# A nanobody against an Idiomarina helix-turn-helix protein

The starting design was a 121-residue nanobody that rested its CDR2 and CDR3 loops against a helix-turn-helix protein from Idiomarina. Nothing was tested at the bench: all structures and effects on binding were computed.

Target sequence: MEDITLLKKGQLAEIFNTSVSSIERMMRDYNRLYKGGYESDAKRCCPSPVYFSGGGTVRFSVQDISSFLNHLDDIEVL

Starting design: QVQLVESGGGLVQAGGSLRLSCAASGYTSSVKTYGWFRQAPGKEREGVAAMHTTVPVKLYADSVKGRFTISRDKGKNTVYLQMDSLKPEDTATYYCAAGSSLGSESSFTQWGQGTQVTVSS

This is the structural model for those sequences.
Amino acid sequence: MEDITLLKKGQLAEIFNTSVSSIERMMRDYNRLYKGGYESDAKRCCPSPVYFSGGGTVRFSVQDISSFLNHLDDIEVL
Amino acid sequence: QVQLVESGGGLVQAGGSLRLSCAASGYTSSVKTYGWFRQAPGKEREGVAAMHTTVPVKLYADSVKGRFTISRDKGKNTVYLQMDSLKPEDTATYYCAAGSSLGSESSFTQWGQGTQVTVSS
């Protein structure tokens, strides 16, 4: 069983075949929407970030990555 | 280009197991992701499992979590789908695919011809 629970920004960029800068833009959009009370919309922008050490360290769980992809691909009805 | 050939499909009783294999050949060094998809008659093709070749991440459809396991043999360029606790609703043609990202089905640009799995009650 692969129980890799937390990925770094760079690993997320690799699995989406994109840049770390793109991941960081997705995170900023997530944070803005989440703080504004638009949790569902935030989850469509980025896998939910998990912050450690007062916000200096961020990670992404496989579960949150899967949830993000389900909002994009499995419900991408149009 | 990468060529993908699936094998291991067949008829199996509900509760049984099968292991599907996907042999990759050609320019396999360009492949970043592998996935298994399935399509039942009259239904849309759906993702079943996917993995990245260098990041230790595996993704599964909710309907198969805990029952199916995707894996890859380092060095043989072969991807597997171990299917346990099979149900009649798992009956479908199963496709192996290779791609560049885990972000969407459209990122999987190379596809096998499929192998049939039939699960009887």

Residues are numbered sequentially along each chain, without an antibody numbering scheme.

The starting interface centred on I15, in a target helix. From CDR2, H52 lay against target E14 and I15, V55 covered target L7, Q11, E14 and I15, and V57 also met I15. From CDR3, L102 leaned on the same isoleucine and shared a backbone hydrogen bond with it.

Each step made one or two replacements in the parent sequence, meaning the best design up to that point, and was compared with it.

## L102Y

According to the prediction, the L102Y variant bound the target worse than the parent sequence. Leucine had given target I15 an aliphatic partner, and with tyrosine no reliable binding pose emerged. The larger, polar-tipped ring may have fitted poorly beside the backbone hydrogen bond.

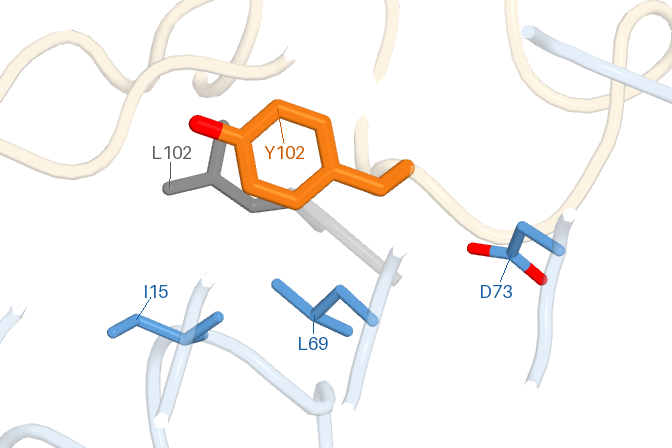
L102Y near target I15, L69 and D73, with the old side chain in gray, the new one in orange and target residues in blue. Each close-up shows one of several predicted models, with close polar atoms joined by dashes; the discussion ignores those that don't recur across predictions.

## P56L/L102P

Consider P56L/L102P, which tended to worsen predicted binding. Binder P56 had only grazed target Q11, whereas L102 had held I15. The variant could not be placed with confidence. Proline lacks a backbone NH and might have disturbed the pairing with I15, but either replacement could have been responsible.

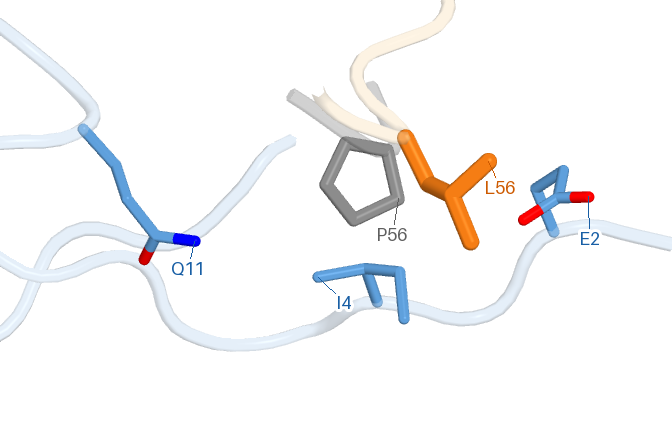
P56L beside target E2, I4 and Q11, with the variant laid onto the earlier design's pose.

## G103Y

The G103Y variant's predicted affinity for the target increased. Glycine, having no side chain, had merely brushed target I15, F16 and L69. Tyrosine settled against target F16, F68 and I75, probably covering a hydrophobic patch that glycine had left unused. This variant became the parent sequence.

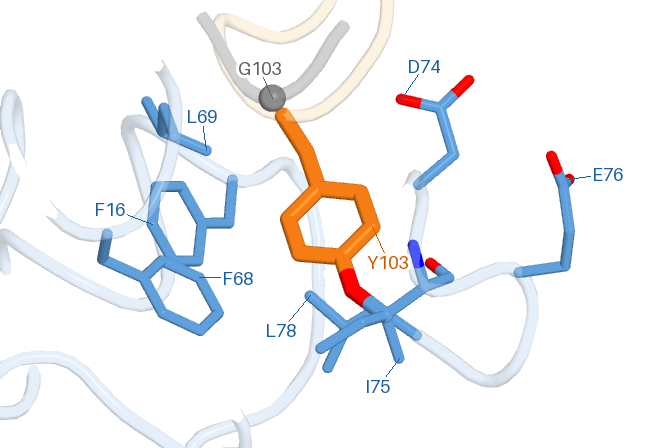
G103Y among target residues including F16, F68, L69 and I75.

## P56D/Y103I

With P56D/Y103I, predicted binding went down sharply. Binder P56 had made only glancing contact with target T5, while Y103 had engaged F16, F68 and I75. No dependable pose remained. Losing a ring between two target phenylalanines was a plausible cause, although the new charge in CDR2 could also have mattered.

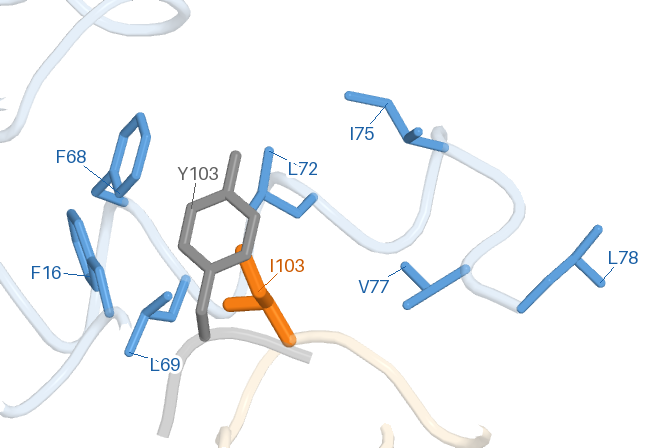
Y103I with target F16, F68, L69 and I75 among its surroundings.

## L102I

Carrying L102I, the binder formed a predicted interaction much weaker than that of the parent sequence. Leucine's side-chain and backbone contacts with target I15 gave way to an uncertain pose. Isoleucine is similarly hydrophobic but branches closer to the backbone, so shape seemed to matter here.

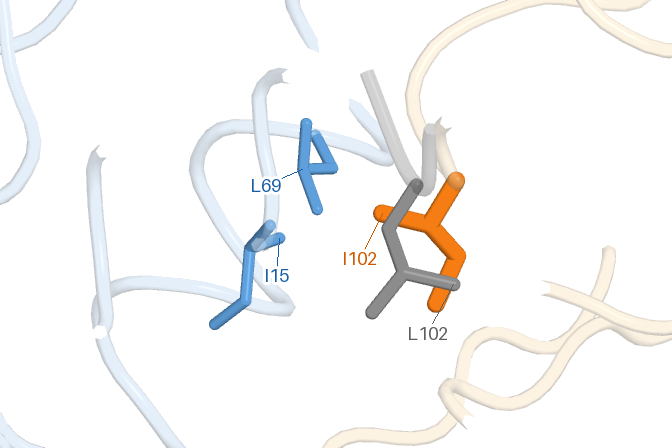
L102I beside target I15 and L69.

## S100N/E105V

According to the prediction, S100N/E105V bound better than the parent sequence. Binder position 100 skimmed target N17 both before and after. E105 had had no lasting contact, whereas valine met target I75 and V77, although binder S101 stopped nestling against F16. Trading a charge for a nonpolar group suited those aliphatic neighbours, but neither replacement was tested alone. Both were carried forward.

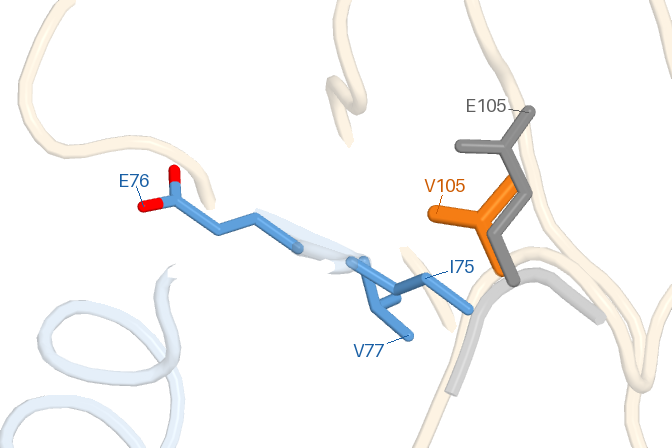
E105V beside target I75, E76 and V77.

## S101L/Y103R

Consider S101L/Y103R, which greatly worsened predicted binding. Binder S101 had hydrogen-bonded to the backbone of target F16, and Y103 had by then lain against F16, F68 and L72. The variant's position on the target was unresolved. Removing a hydroxyl and bringing a charge to a hydrophobic patch could each have been costly.

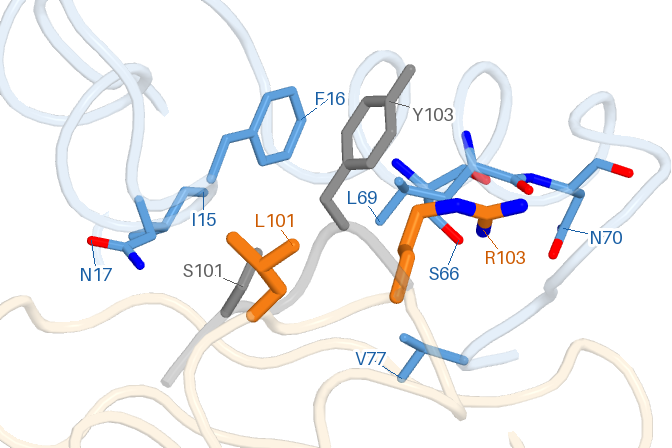
S101L/Y103R laid onto the earlier design's pose, near target I15, F16, N17 and L69.

## L59P/Y103R

The L59P/Y103R variant's predicted affinity decreased. In CDR2, L59 had touched target S66 and L78, and proline touched S66 and L69. Arginine at 103 kept target F16 but exchanged F68 and L72 for M26. Binder V55 also lost target Q11 and E14, and V105 lost V77. Arginine appeared to cover the aromatic patch less well, though the proline shared any blame.

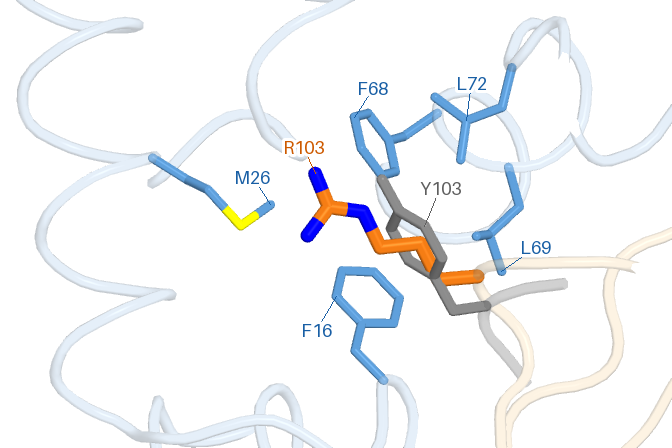
Y103R among target F16, M26, F68, L69 and L72.

## L102M/Y103F

For L102M/Y103F, predicted binding fell steeply. The parent's L102 and Y103 had together held target I15, F16, F68 and L72, and the variant yielded no trustworthy pose. Both replacements were conservative, one making a side chain more flexible and the other removing a hydroxyl, and their effects could not be separated.

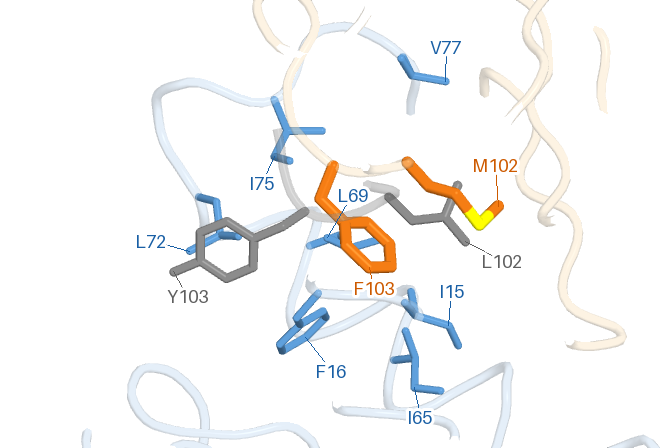
L102M/Y103F near target I15, F16, L69 and L72.

## L59Y/Y103F

Carrying L59Y/Y103F, the binder was predicted to interact far more weakly than the parent sequence. L59 had rested on target S66 and L78, and Y103 on F16, F68 and L72, but the variant had no well-defined placement. Extra bulk at 59 or the missing hydroxyl at 103 might have contributed, although the tyrosine had shown no hydrogen bond to the target.

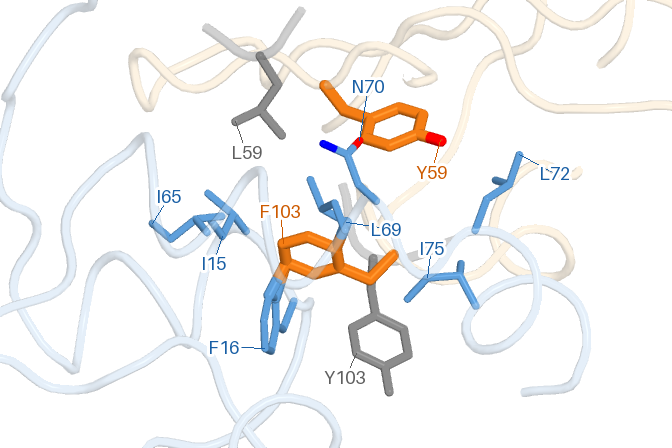
L59Y/Y103F with target F16, I65, L69 and L72 among the residues drawn.

## T33V/S104G

According to the prediction, T33V/S104G bound far better than the parent sequence. Position 33, in CDR1, had no persistent target contact as either residue. Binder S104 had leaned on target I75, while glycine only grazed L69, L72 and D74.

Elsewhere, binder K58 gained contact and a salt bridge with target D3, while V55 lost L7 and L59 lost S66 and L78. The replaced residues' own contacts did not explain the gain. Glycine's flexibility or an internal effect of valine may have let the loops sit differently. Both replacements entered the parent sequence.

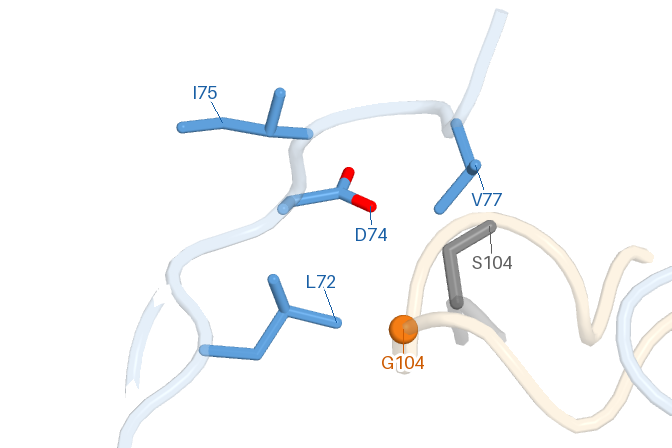
S104G near target L72, D74, I75 and V77.

## P56L/S106N

Consider P56L/S106N, which made predicted binding much worse. In the new parent, P56 lay against target I4 and shared a backbone hydrogen bond with it, while S106 hydrogen-bonded to target D74. Neither new residue kept a stable contact. Binder Y103 gained target L69, but V55 lost Q11 and the K58 salt bridge to D3 disappeared. Proline's rigidity and serine's short reach may both have helped to hold the target's loops.

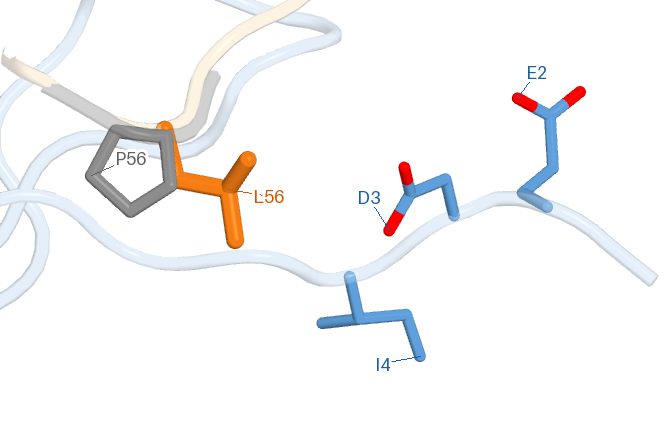
P56L beside target E2, D3 and I4.

## Y103F/S106I

The Y103F/S106I variant's predicted affinity decreased greatly. Binder Y103 had covered target F16, F68 and L72, and S106 had bonded to D74. No convincing pose was found. Each replacement removed a hydroxyl, and isoleucine's side chain could not hydrogen-bond to an aspartate. Phenylalanine at 103 had now fared badly with several partners, which was suggestive without isolating its effect.

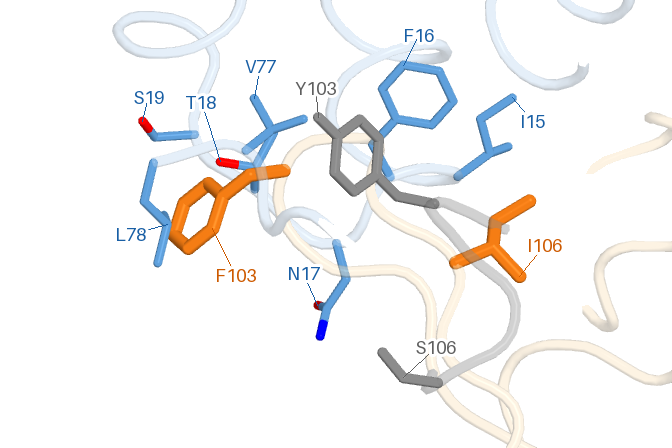
Y103F/S106I laid onto the earlier design's pose, near target F16, N17, V77 and L78.

## V57R/S101D

With V57R/S101D, predicted binding dropped a long way. Binder V57 had sat against target L7 and I15, and S101 had touched F16 and bonded to its backbone. The variant's pose was uncertain. Both replacements put charges beside nonpolar side chains, where shedding water was probably expensive.

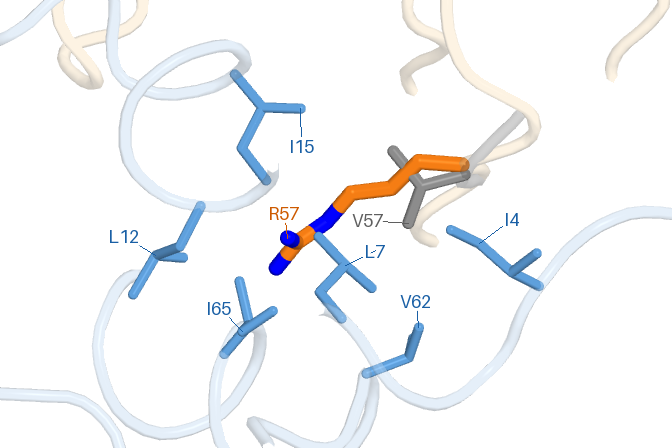
V57R laid onto the earlier design's pose, among target I4, L7, I15 and V62.

## K58L/G104P

Carrying K58L/G104P, the binder made a far weaker predicted interaction than the parent sequence. Leucine at 58 gave up the salt bridge to target D3 and only brushed V62. Proline at 104 lost glycine's light contacts with target L69, L72 and D74.

Binder P56 also lost its bond to target I4, and Y103 left F68. New contacts from V55 to target L7, V57 to V62 and S101 to the I15 backbone did not compensate. The lost charge, a stiffer CDR3, or both could have been responsible.

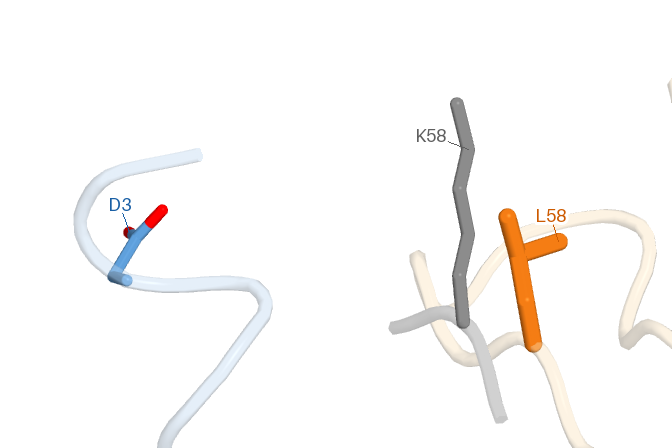
K58L beside target D3.

## V55H/P56A

According to the prediction, V55H/P56A bound far worse than the parent sequence. Binder V55 had spanned target Q11, E14 and I15. Histidine kept the latter two and hydrogen-bonded to E14, while alanine at 56 lost proline's hold on I4 and just reached D3.

The binder shifted, bringing G47, V57 and L59 to target N70, V62 and S66, respectively. It lost the K58 salt bridge, H52's contact with E14 and Y103's with L72. The new hydrogen bond apparently could not offset this rearrangement.

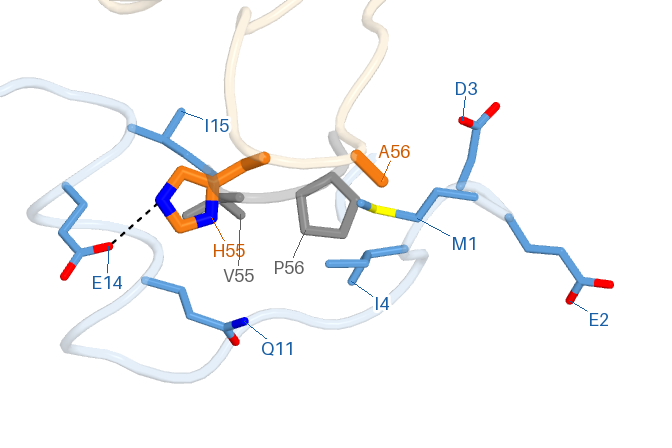
V55H/P56A near target D3, I4, Q11, E14 and I15.

## S101T

Consider S101T, which greatly weakened predicted binding. Threonine kept serine's contact and hydrogen bond with target F16 and added a bond to the I15 backbone. Binder V55 gained target L7, but P56 lost both its interactions with I4, and K58 no longer lay snugly against D3. The extra methyl group may have nudged the binder enough to loosen CDR2, outweighing the local gain.

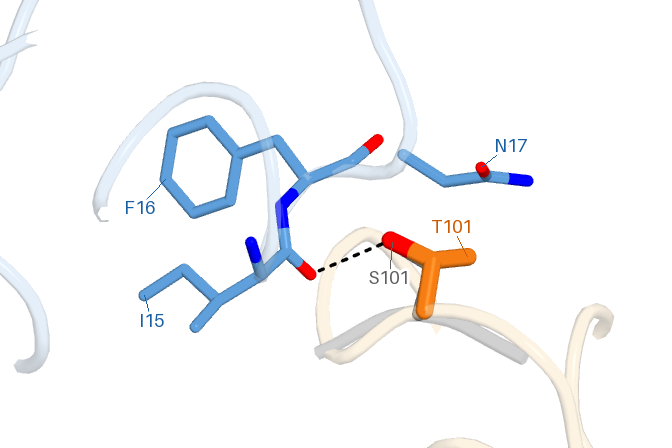
S101T beside target I15, F16 and N17.

## V55N

The V55N variant's predicted affinity decreased markedly. Asparagine hydrogen-bonded to target E14, but of valine's close fit against Q11, E14 and I15, only the I15 contact survived. The binder moved, with G47 bonding to target N70 and A50 meeting L69, while P56 lost its bond to I4 and K58 lost D3. As with histidine, a polar residue at 55 came with a shifted pose, suggesting that valine's compact nonpolar shape helped to seat CDR2.

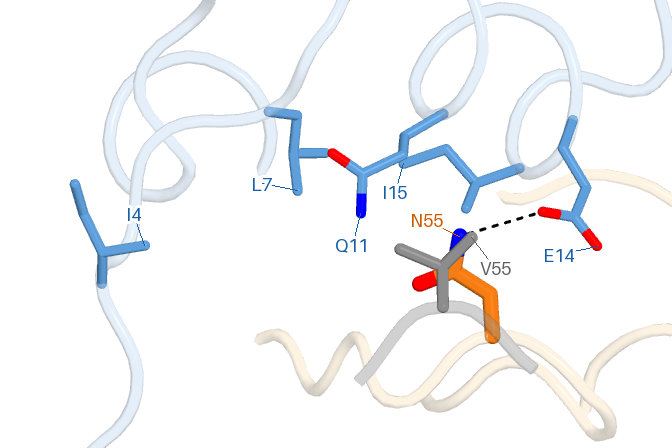
V55N among target I4, L7, Q11, E14 and I15.

## L102N

With L102N, predicted binding went down heavily. Leucine had held target I15 through side chain and backbone, and asparagine left no credible pose. Its amide, although branched like leucine, was probably a poor partner for a hydrocarbon side chain.

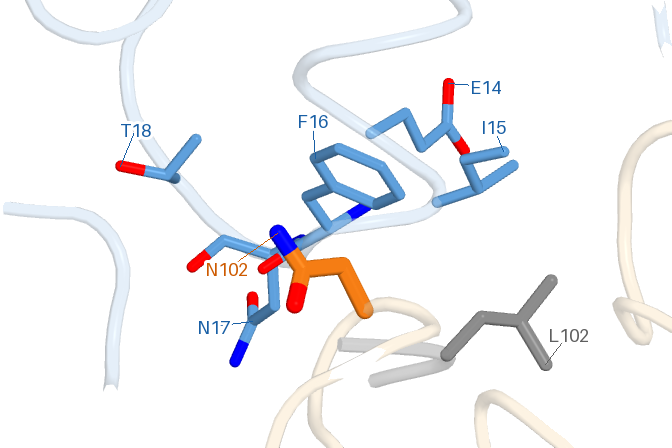
L102N laid onto the earlier design's pose, near target E14, I15, F16 and N17.

## The resulting design

The best design overall carried T33V/S100N/G103Y/S104G/E105V. It was predicted to bind far better than the starting design, with a confidently modelled interface.

Final sequence: QVQLVESGGGLVQAGGSLRLSCAASGYTSSVKVYGWFRQAPGKEREGVAAMHTTVPVKLYADSVKGRFTISRDKGKNTVYLQMDSLKPEDTATYYCAAGNSLYGVSSFTQWGQGTQVTVSS

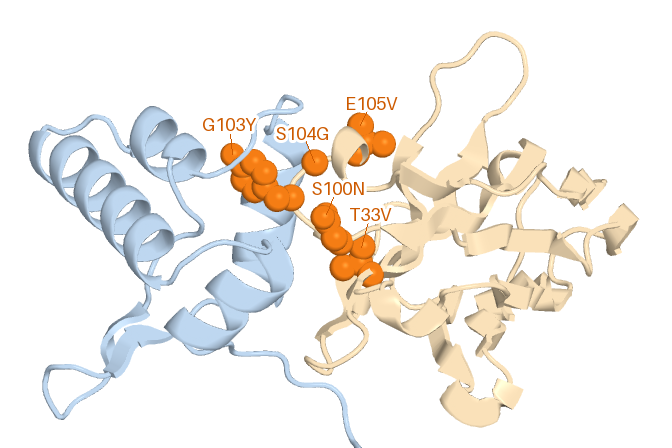
The whole final complex, with the target in pale blue, the binder in pale orange and side chains that differ from the start as orange spheres.

## What this target wants from a binder

The predictions favored a close-fitting core around target I15, made by binder H52, V55, V57 and L102. Single replacements supported leucine at 102, where aromatic, polar and even isomeric alternatives fared worse, as well as compact, nonpolar valine at 55. Next to this core, they favored a small serine at 101, bonding to the target F16 backbone, and tyrosine at 103, covering target F16, F68 and L72.

Around the edges, the favored design used binder P56 against target I4, positively charged K58 against D3, and the S106 hydroxyl against D74. Binder K32 and T54 added hydrogen bonds to target N17 and E14, and L59 met I65. The evidence for positions 56, 58 and 106 came only from paired replacements. So did that for V33, N100, G104 and V105, none of which was a main contact in the final interface.

The predictions disfavored variants that brought charges to the hydrophobic core, added bulk at 101, or put proline at 102 or 104, although the charges and prolines were never tested alone. They also argued against gaining a local hydrogen bond at the cost of CDR2's hold on target D3 and I4.